Antibody variants against a PqqD family protein from Bacteroidales

The starting antibody Fv covered a patch of helices and adjoining loops on a Bacteroidales PqqD family protein, where acidic side chains lay beside polar and hydrophobic ones. Every structure and effect reported here rests on prediction rather than measurement.

Target: MKIKEGYKIRNIAGEHVIVSIGTLNVNLTKVVSLNPSSVWLWEQLSGTEFDAGRVADLLTEHYEVERPTALADAETWIAQLRKAELIEE

Starting antibody, numbered sequentially along each chain: VH: QVQLVQSGAEVKKPGASVKVSCKGSGYDFTAFWIHWVRQAPGQRLEWIGEIHPKSGVTKYNQKFKGRVTLTVDISASTAYMELSSLRSEDTAVYYCARGEGILPPPDLDIWGQGTLVTVSS VL: DVVMTQSPLSLPVTPGEPASISCRSSQSLDDSKGPSTLNWYLQKPGQSPQLLIYGISNRASGVPDRFSGSGSGTDFTLKISRVEAEDVGVYYCMQGRNRRLTFGQGTKVEIK

Predicted starting complex, target first:
């Protein structure tokens, strides 16, 4: 899977929001709640092909966590992006 | 409104089991871990364990491993903690609390109201 | 386990004066990968704990700016710049290294 092209993260008034690149209508911008870990994951994975295992690898390399925990969070993170239609299969 | 609502107080005899429920509302229940924490009278807060609702992945405080089981019913947005082989020392208020996933703060930002479990002969 | 030790355990205060609570960990929290999980909670009489400070120094939503957290390594401090009557209760520090949460003993803050 890949993060769909044409989106990037912007810091607006202290909040991280996803903005569609190249549209003139901000109303088409998807608002996804992005905590610092989600912003970091997006930055690591944008422009790449990945699966939940790759996300879990990044989490275990960056955080002091066990892989089952990281994989659970990876699947939740991917499901949130998929629900927001930000994932290209 | 984000909230966690727990089941009512329970009185148990030594050797019995107790199962406490924790229903989440006002948020995506599957996006947050559910933690369980207890407080015996006059004692510090003591972490029991955590469960990831979607995958069922758990982590337990080793002190309770073998006596505690954490489960979830996603369709009911409800987490459960079962503690077996109860002793008088298990008399405490039991809390559920939600936490975010892979370590961004804040963890335990929303707490249930607590459930008093009394273990007496 | 990481043992969290608070001092003082009892803190009588006069309204309008500052208060300071110390929390010490048995292991350095600086050695954790990623963000620190050193949090402070207030348990008001008859209530569930509520989050005050997360990640050492970040105020939770709705927490007044008279509350501040600081520290590193093994030594952490919660400060209340001007204590108010509503600030009474028991304050706990918590750490979450390796997703294994441990709490301090609590500091009971009460009005003189």
């Amino acid at each position: 899977m890949k993060i769909k092209e044409g989106y990037k993260i912007r810091n607006i008034a202290g909040e991280h929001v996803i903005v569609s690149i190249g549209t003139l209508n901000v109303n088409l911008t998807k608002v996804v709640s992005l905590n610092p870990s989600s912003v970091w994951l997006w930055e690591q994975l944008s422009g790449t092909e990945f699966d939940a295992g790759r996300v879990a690898d990044l989490l275990t390399e960056h955080y002091e966590v066990e892989r089952p925990t990281a994989l659970a969070d990876a699947e939740t993170w991917i499901a949130q992006l998929r629900k927001a239609e930000l994932i290209e299969e | 409104q984000v909230q966690l609502v727990q089941s009512g107080a329970e009185v148990k005899k030594p050797g019995a089991s107790v199962k406490v429920s924790c229903k989440g509302s006002g948020y995506d229940f599957t996006a947050f871990w559910i933690h369980w924490v207890r407080q015996a009278p006059g004692q510090r807060l003591e972490w029991i364990g955590e469960i990831h609702p979607k995958s069922g992945v758990t982590k337990y405080n080793q002190k309770f491993k073998g006596r505690v089981t954490l489960t979830v019913d996603i369709s009911a947005s409800t987490a459960y903690m079962e503690l077996s082989s109860l002793r008088s020392e298990d008399t405490a208020v039991y809390y559920c609390a939600r936490g975010e996933g892979i370590l961004p703060p804040p963890d335990l930002d929303i707490w249930g109201q607590g459930t008093l479990v009394t273990v007496s002969s | 386990d990481v043992v969290m030790t608070q001092s003082p355990l009892s803190l009588p205060v006069t309204p309008g004066e500052p208060a300071s609570i110390s929390c010490r960990s048995s292991q350095s929290l600086d050695d954790s990968k990623g963000p620190s999980t050193l949090n402070w909670y207030l348990q008001k009489p008859g209530q569930s704990p509520q989050l005050l400070i997360y990640g050492i120094s970040n105020r939770a939503s709705g927490v007044p700016d008279r509350f501040s957290g600081s520290g590193s390594g093994t030594d952490f401090t919660l400060k209340i710049s001007r204590v108010e009557a509503e600030d009474v209760g028991v304050y706990y520090c918590m750490q979450g290294r390796n997703r294994r949460l441990t709490f301090g003993q609590g500091t009971k803050v009460e009005i003189k």

Each round modified the baseline, meaning the best design so far.

Round 1 swapped heavy-chain threonine 30 to leucine and histidine 52 to isoleucine. Thr30 had grazed target Thr76, while His52 had hydrogen-bonded to it and rested against target Ala72. The pair greatly weakened predicted binding. No reliable pose emerged, so losing that bond was only a possible cause.

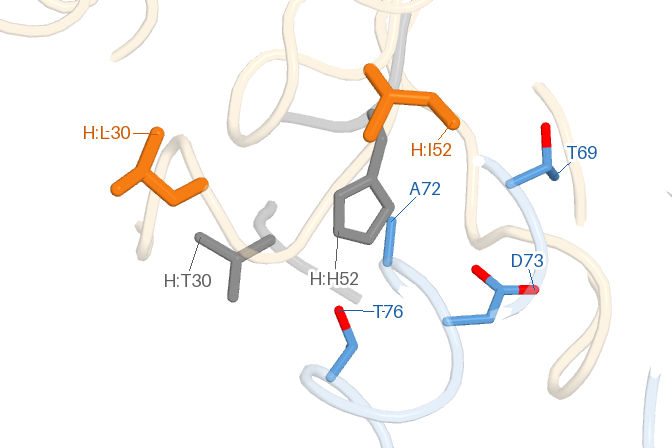
Heavy-chain threonine 30 to leucine and histidine 52 to isoleucine near target Ala72 and Thr76, with old side chains gray, new ones orange and target residues blue. Throughout, dashed lines are the polar contacts of just the one model drawn; the discussion ignores those that don't recur across predictions.

Round 2 swapped heavy-chain leucine 103, which lay against target Tyr63, to isoleucine. Judged against the baseline, this conferred improved predicted binding and was carried forward. Ile103 touched both target Tyr63 and Ser37, suggesting that branching nearer the backbone suited this pose.

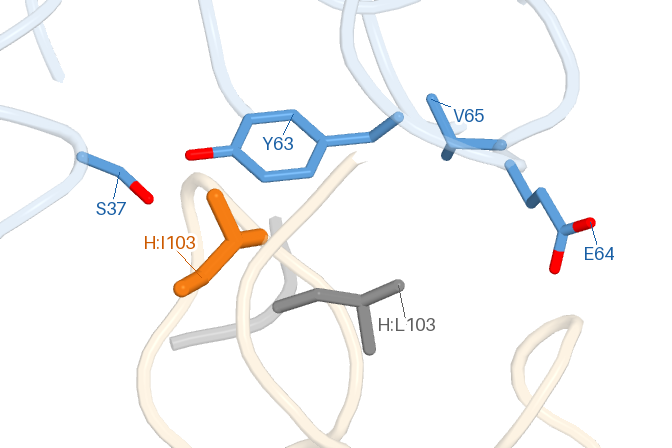
Heavy-chain leucine 103 to isoleucine beside target Ser37 and Tyr63.

Round 3 changed heavy-chain histidine 52 to phenylalanine. The histidine had hydrogen-bonded to target Thr76 and the Ala72 backbone. Modelling indicated a weaker interface. Phe52 met target Ala72 and Glu75 in a shifted pose, and light-chain Arg97 lost its salt bridge to target Glu64. A ring lacking polar atoms probably anchored this pose less well.

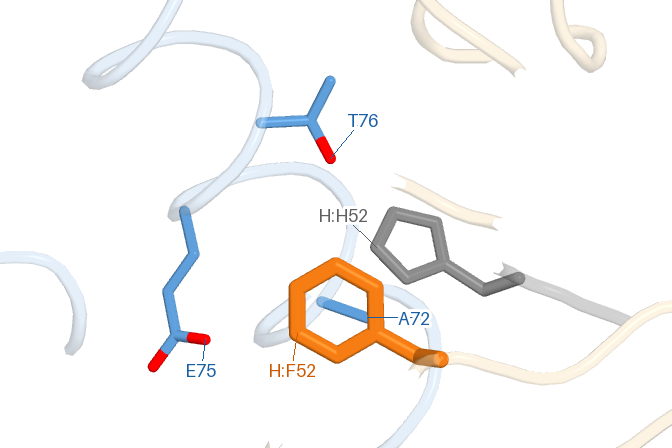
Heavy-chain histidine 52 to phenylalanine beside target Ala72, Glu75 and Thr76.

Round 4 swapped heavy-chain aspartate 107, which had no lasting target contact, to glutamate. With this introduced, predicted affinity fell. Glu107 made no stable contact either, so the contacts left the result unexplained.

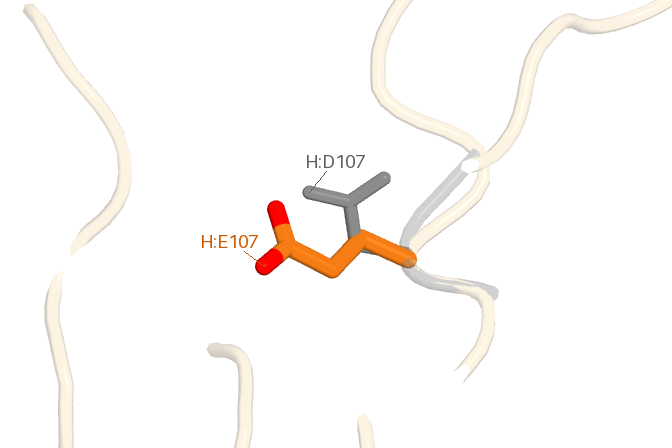
Heavy-chain aspartate 107 to glutamate, with no target residue near enough to draw.

Round 5 combined heavy-chain glutamate 100 to arginine and isoleucine 103 to leucine with light-chain arginine 97 to proline. The old residues had engaged target Asn35, Ser37 with Tyr63, and Glu64, respectively. The combination sharply weakened predicted binding. In a shifted pose, Arg100 bonded to target Ser33, Leu103 contacted target Ser37, Tyr63 and Val65, and Pro97 had no steady partner. Losing the Glu64 salt bridge may have contributed.

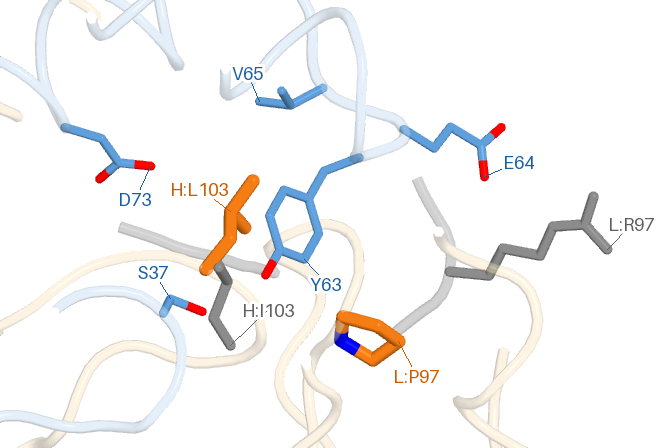
Heavy-chain isoleucine 103 to leucine and light-chain arginine 97 to proline near target Tyr63, Glu64 and Val65.

Round 6 swapped heavy-chain alanine 31 to valine, glutamate 100 to threonine and isoleucine 103 to leucine. On the target, Ala31 had brushed Thr76 and Gln80, Glu100 had bonded to Asn35, and Ile103 had touched Ser37 and Tyr63. Relative to the baseline, the trio conferred improved predicted binding, and all three were kept. The pose moved, and their backbones hydrogen-bonded to the target: Val31 to Thr76, Thr100 to Gln80, and Leu103 to Ser37 and Asp73. Heavy-chain Phe32 and Lys54 also gained helix contacts. This reseating plausibly helped, though no single swap could be credited.

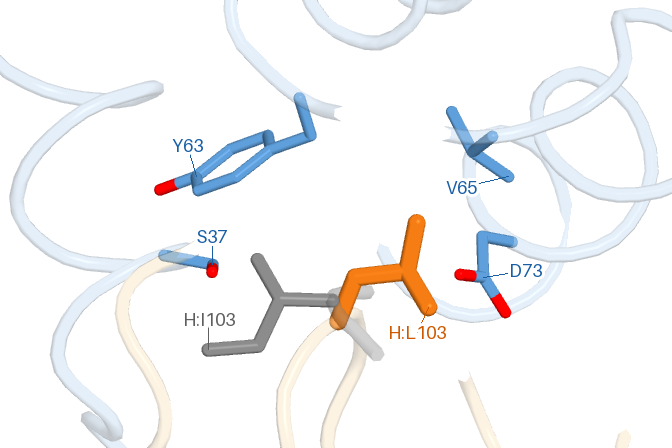
Heavy-chain isoleucine 103 to leucine beside target Ser37, Val65 and Asp73.

Round 7 changed light-chain glycine 55, which skimmed target Pro36, to glutamate. The modelled interface became much weaker. Glu55 bonded to target Asn35 and pressed against Pro36, but heavy-chain Lys54 lost its salt bridge to target Glu75. Making room for a side chain here may have strained distant contacts.

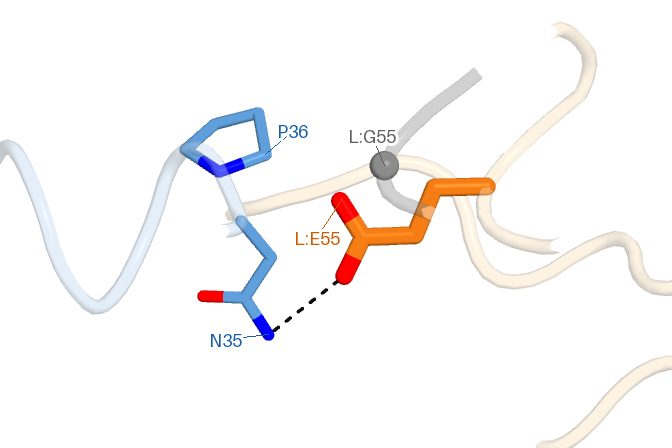
Light-chain glycine 55 to glutamate beside target Asn35 and Pro36.

Round 8 paired heavy-chain isoleucine 102 to tyrosine with light-chain lysine 33 to isoleucine. Ile102 had nestled among target Ser37, Leu41, Asp73 and Trp77, while Lys33 had grazed target His62 through Glu64. With both introduced, expected affinity fell steeply. Tyr102 retained only target Asp73, although Ile33 met target Trp40, His62 and Tyr63. Tyrosine was perhaps too bulky for the partly hydrophobic pocket.

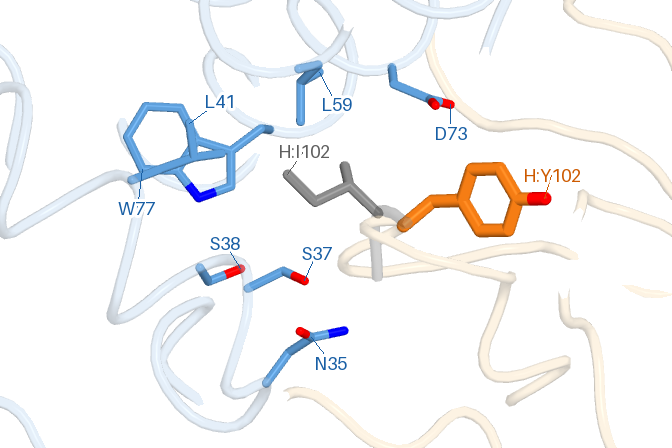
Heavy-chain isoleucine 102 to tyrosine near target Leu41, Asp73 and Trp77.

Round 9 swapped heavy-chain phenylalanine 32, which covered target Thr76, Ala79 and Gln80, to leucine. This greatly weakened predicted binding. Of those partners, Leu32 kept only Gln80, suggesting that the broad ring spanned this helical turn better.

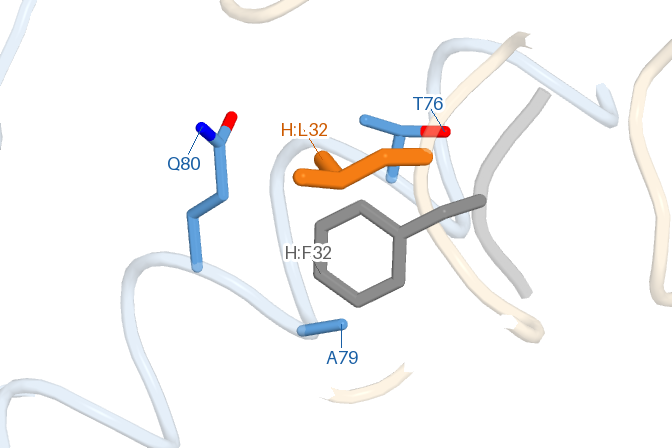
Heavy-chain phenylalanine 32 to leucine beside target Thr76, Ala79 and Gln80.

Round 10 changed heavy-chain threonine 100, whose backbone bonded to target Gln80, to alanine. Compared with the baseline, this conferred diminished computed binding. That bond survived, but contacts elsewhere with target Glu15, His16 and Ser33 were lost. The threonine side chain may have supported the loop's shape.

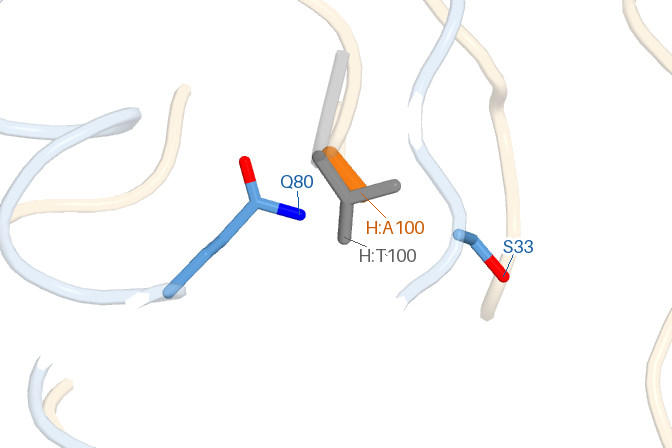
Heavy-chain threonine 100 to alanine near target Ser33 and Gln80.

Round 11 swapped heavy-chain leucine 103 to lysine. The leucine had touched target Val65, with backbone bonds to target Ser37 and Asp73. Modelling indicated a far weaker interface. Lys103 kept only the Ser37 bond, probably because a charged tip suited the nonpolar surface poorly.

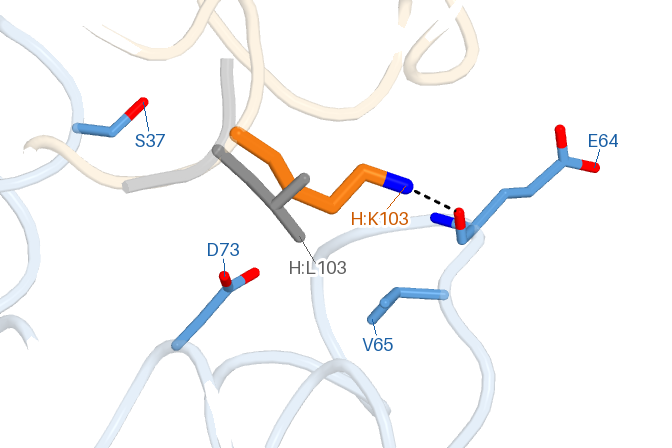
Heavy-chain leucine 103 to lysine near target Ser37, Val65 and Asp73.

Round 12 combined heavy-chain leucine 103 to tyrosine with light-chain tyrosine 54 to arginine. Leu103 had the contacts just described, and framework Tyr54 had lain along target Ser33, Leu34 and Asn35. With these swaps, predicted affinity fell. Tyr103 reached target Tyr63 and Glu64 but left Val65 and Asp73, while Arg54 merely bonded to target Ser33. Lost packing at either site could account for this.

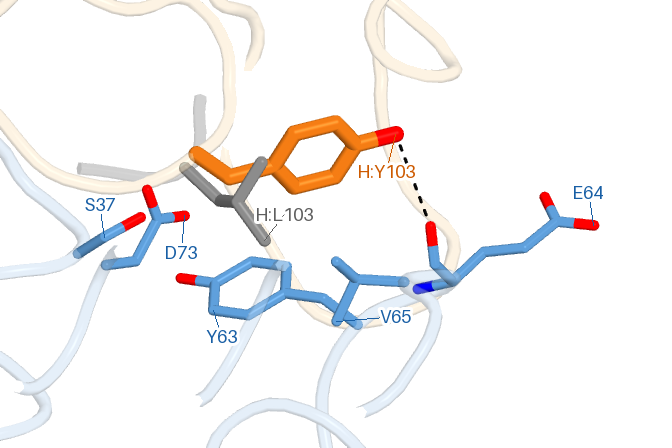
Heavy-chain leucine 103 to tyrosine near target Tyr63, Glu64 and Val65.

Round 13 swapped heavy-chain valine 31 to tryptophan and aspartate 107 to tyrosine, plus light-chain serine 57 to glutamine. Val31 had contacted target Thr76 and Ala79, while Asp107 and Ser57 had bonded to target Ser33 and Gly14, respectively. The set weakened predicted binding. Trp31 met target Thr76, Gln80 and Lys83 in a shifted pose, and the other two lost steady contact. The large ring may have displaced heavy-chain Phe32, which lost helix contacts.

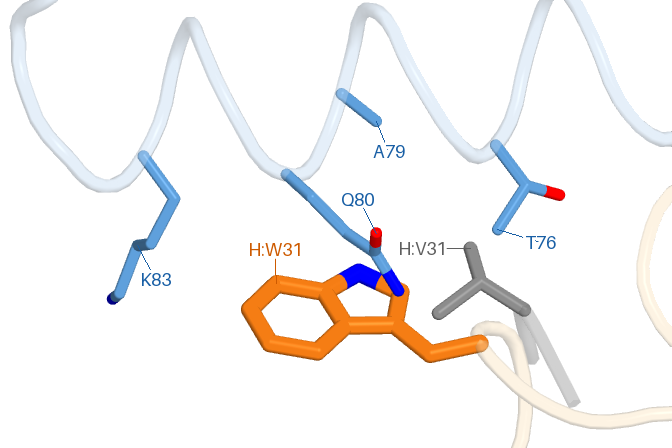
Heavy-chain valine 31 to tryptophan near target Thr76, Gln80 and Lys83, with the old binder overlaid on the new pose.

Round 14 changed heavy-chain histidine 52 to methionine and proline 104 to leucine, plus light-chain asparagine 58 to histidine. His52 had bonded to target Ala72, Pro104 had brushed target Asn35 and Ser37, and Asn58 had engaged target Glu15 and His16. Against the baseline, these conferred greatly diminished predicted binding. Met52 and His58 made no hydrogen bonds to the target, and Leu104 reached target Trp77 and Gln80. Heavy-chain Ile102 left target Ser37 and Leu41, perhaps because proline had braced its loop.

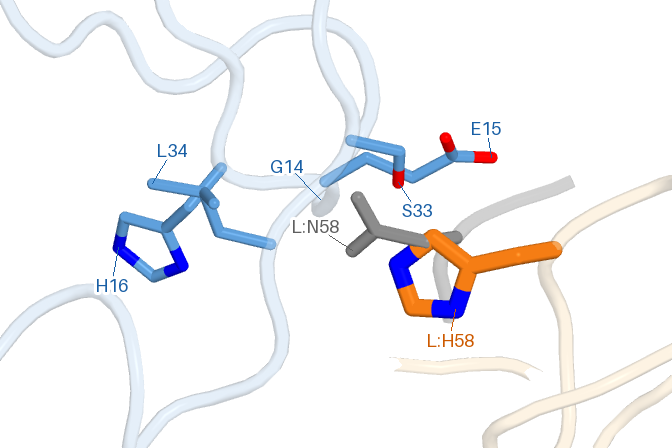
Light-chain asparagine 58 to histidine near target Glu15 and His16.

Round 15 swapped heavy-chain glycine 101 to threonine and aspartate 107 to histidine. Gly101 had skimmed target Asn35, and Asp107 had bonded to target Ser33. The modelled interface weakened severely. Thr101 touched target Thr76, while His107 had no steady partner. Either a stiffer loop or the missing bond could have been responsible.

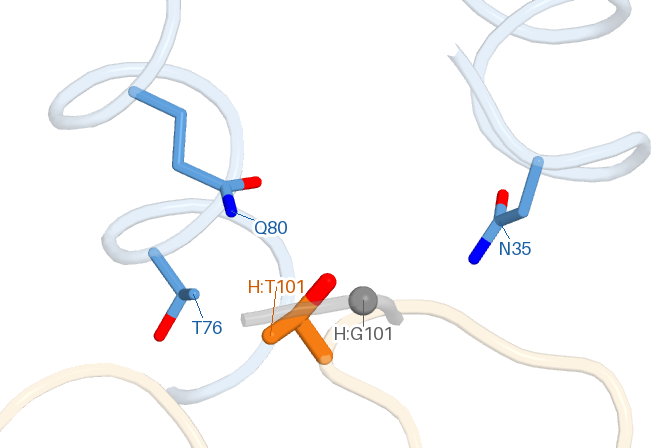
Heavy-chain glycine 101 to threonine near target Asn35 and Thr76.

Round 16 paired heavy-chain histidine 52 to phenylalanine with light-chain glycine 34 to isoleucine. His52 had bonded to the target Ala72 backbone, and Gly34 had grazed target Tyr63. With both introduced, predicted affinity rose, and the pair was kept. Phe52 rested on target Ala72 and Ile34 on target Glu64. Unlike in round 3, the histidine had no bond to target Thr76 to lose, which may have made phenylalanine tolerable, but the two swaps' contributions were not separated.

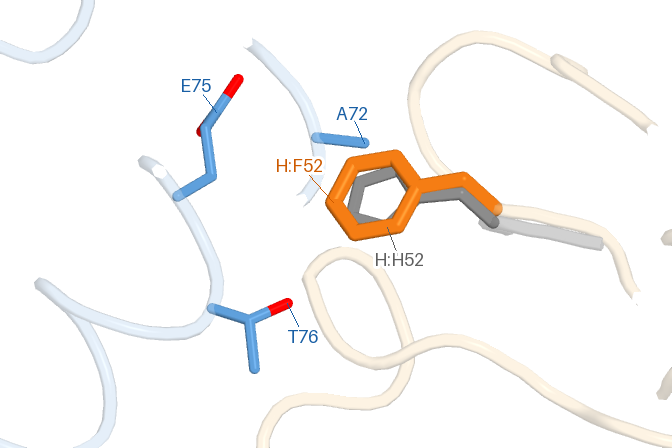
Heavy-chain histidine 52 to phenylalanine near target Ala72, Glu75 and Thr76.

The round 16 design was the best overall, with predicted binding far better than at the start: VH: QVQLVQSGAEVKKPGASVKVSCKGSGYDFTVFWIHWVRQAPGQRLEWIGEIFPKSGVTKYNQKFKGRVTLTVDISASTAYMELSSLRSEDTAVYYCARGTGILPPPDLDIWGQGTLVTVSS VL: DVVMTQSPLSLPVTPGEPASISCRSSQSLDDSKIPSTLNWYLQKPGQSPQLLIYGISNRASGVPDRFSGSGSGTDFTLKISRVEAEDVGVYYCMQGRNRRLTFGQGTKVEIK

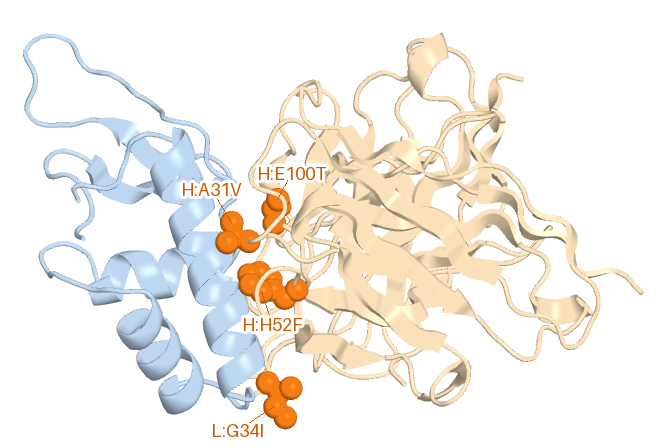
The final complex, with the target pale blue, the binder pale orange and side chains differing from the start as orange spheres.

The predictions favored aliphatic heavy-chain residues at the centre: Ile102 against target Leu41 and Trp77, and leucine or isoleucine at 103 beside target Tyr63. Along the target helix from Thr69 to Gln80, they favored aromatic heavy-chain Phe32, accompanied by Val31, Trp33, Phe52 and Thr100, with Lys54 pairing with target Glu75. Heavy-chain Asp107 and light-chain Tyr54 held target Ser33, while light-chain Ile34 covered target Glu64, and light-chain Arg59 and Arg99 countered target Glu15 and Asp73. The predictions disfavored lysine at heavy-chain 103, smaller side chains at heavy-chain 32 and 100, and glutamate at heavy-chain 107 or light-chain 55. Bulkier residues at heavy-chain 101, 102 and 104 also appeared best avoided, although these were tested only in combinations.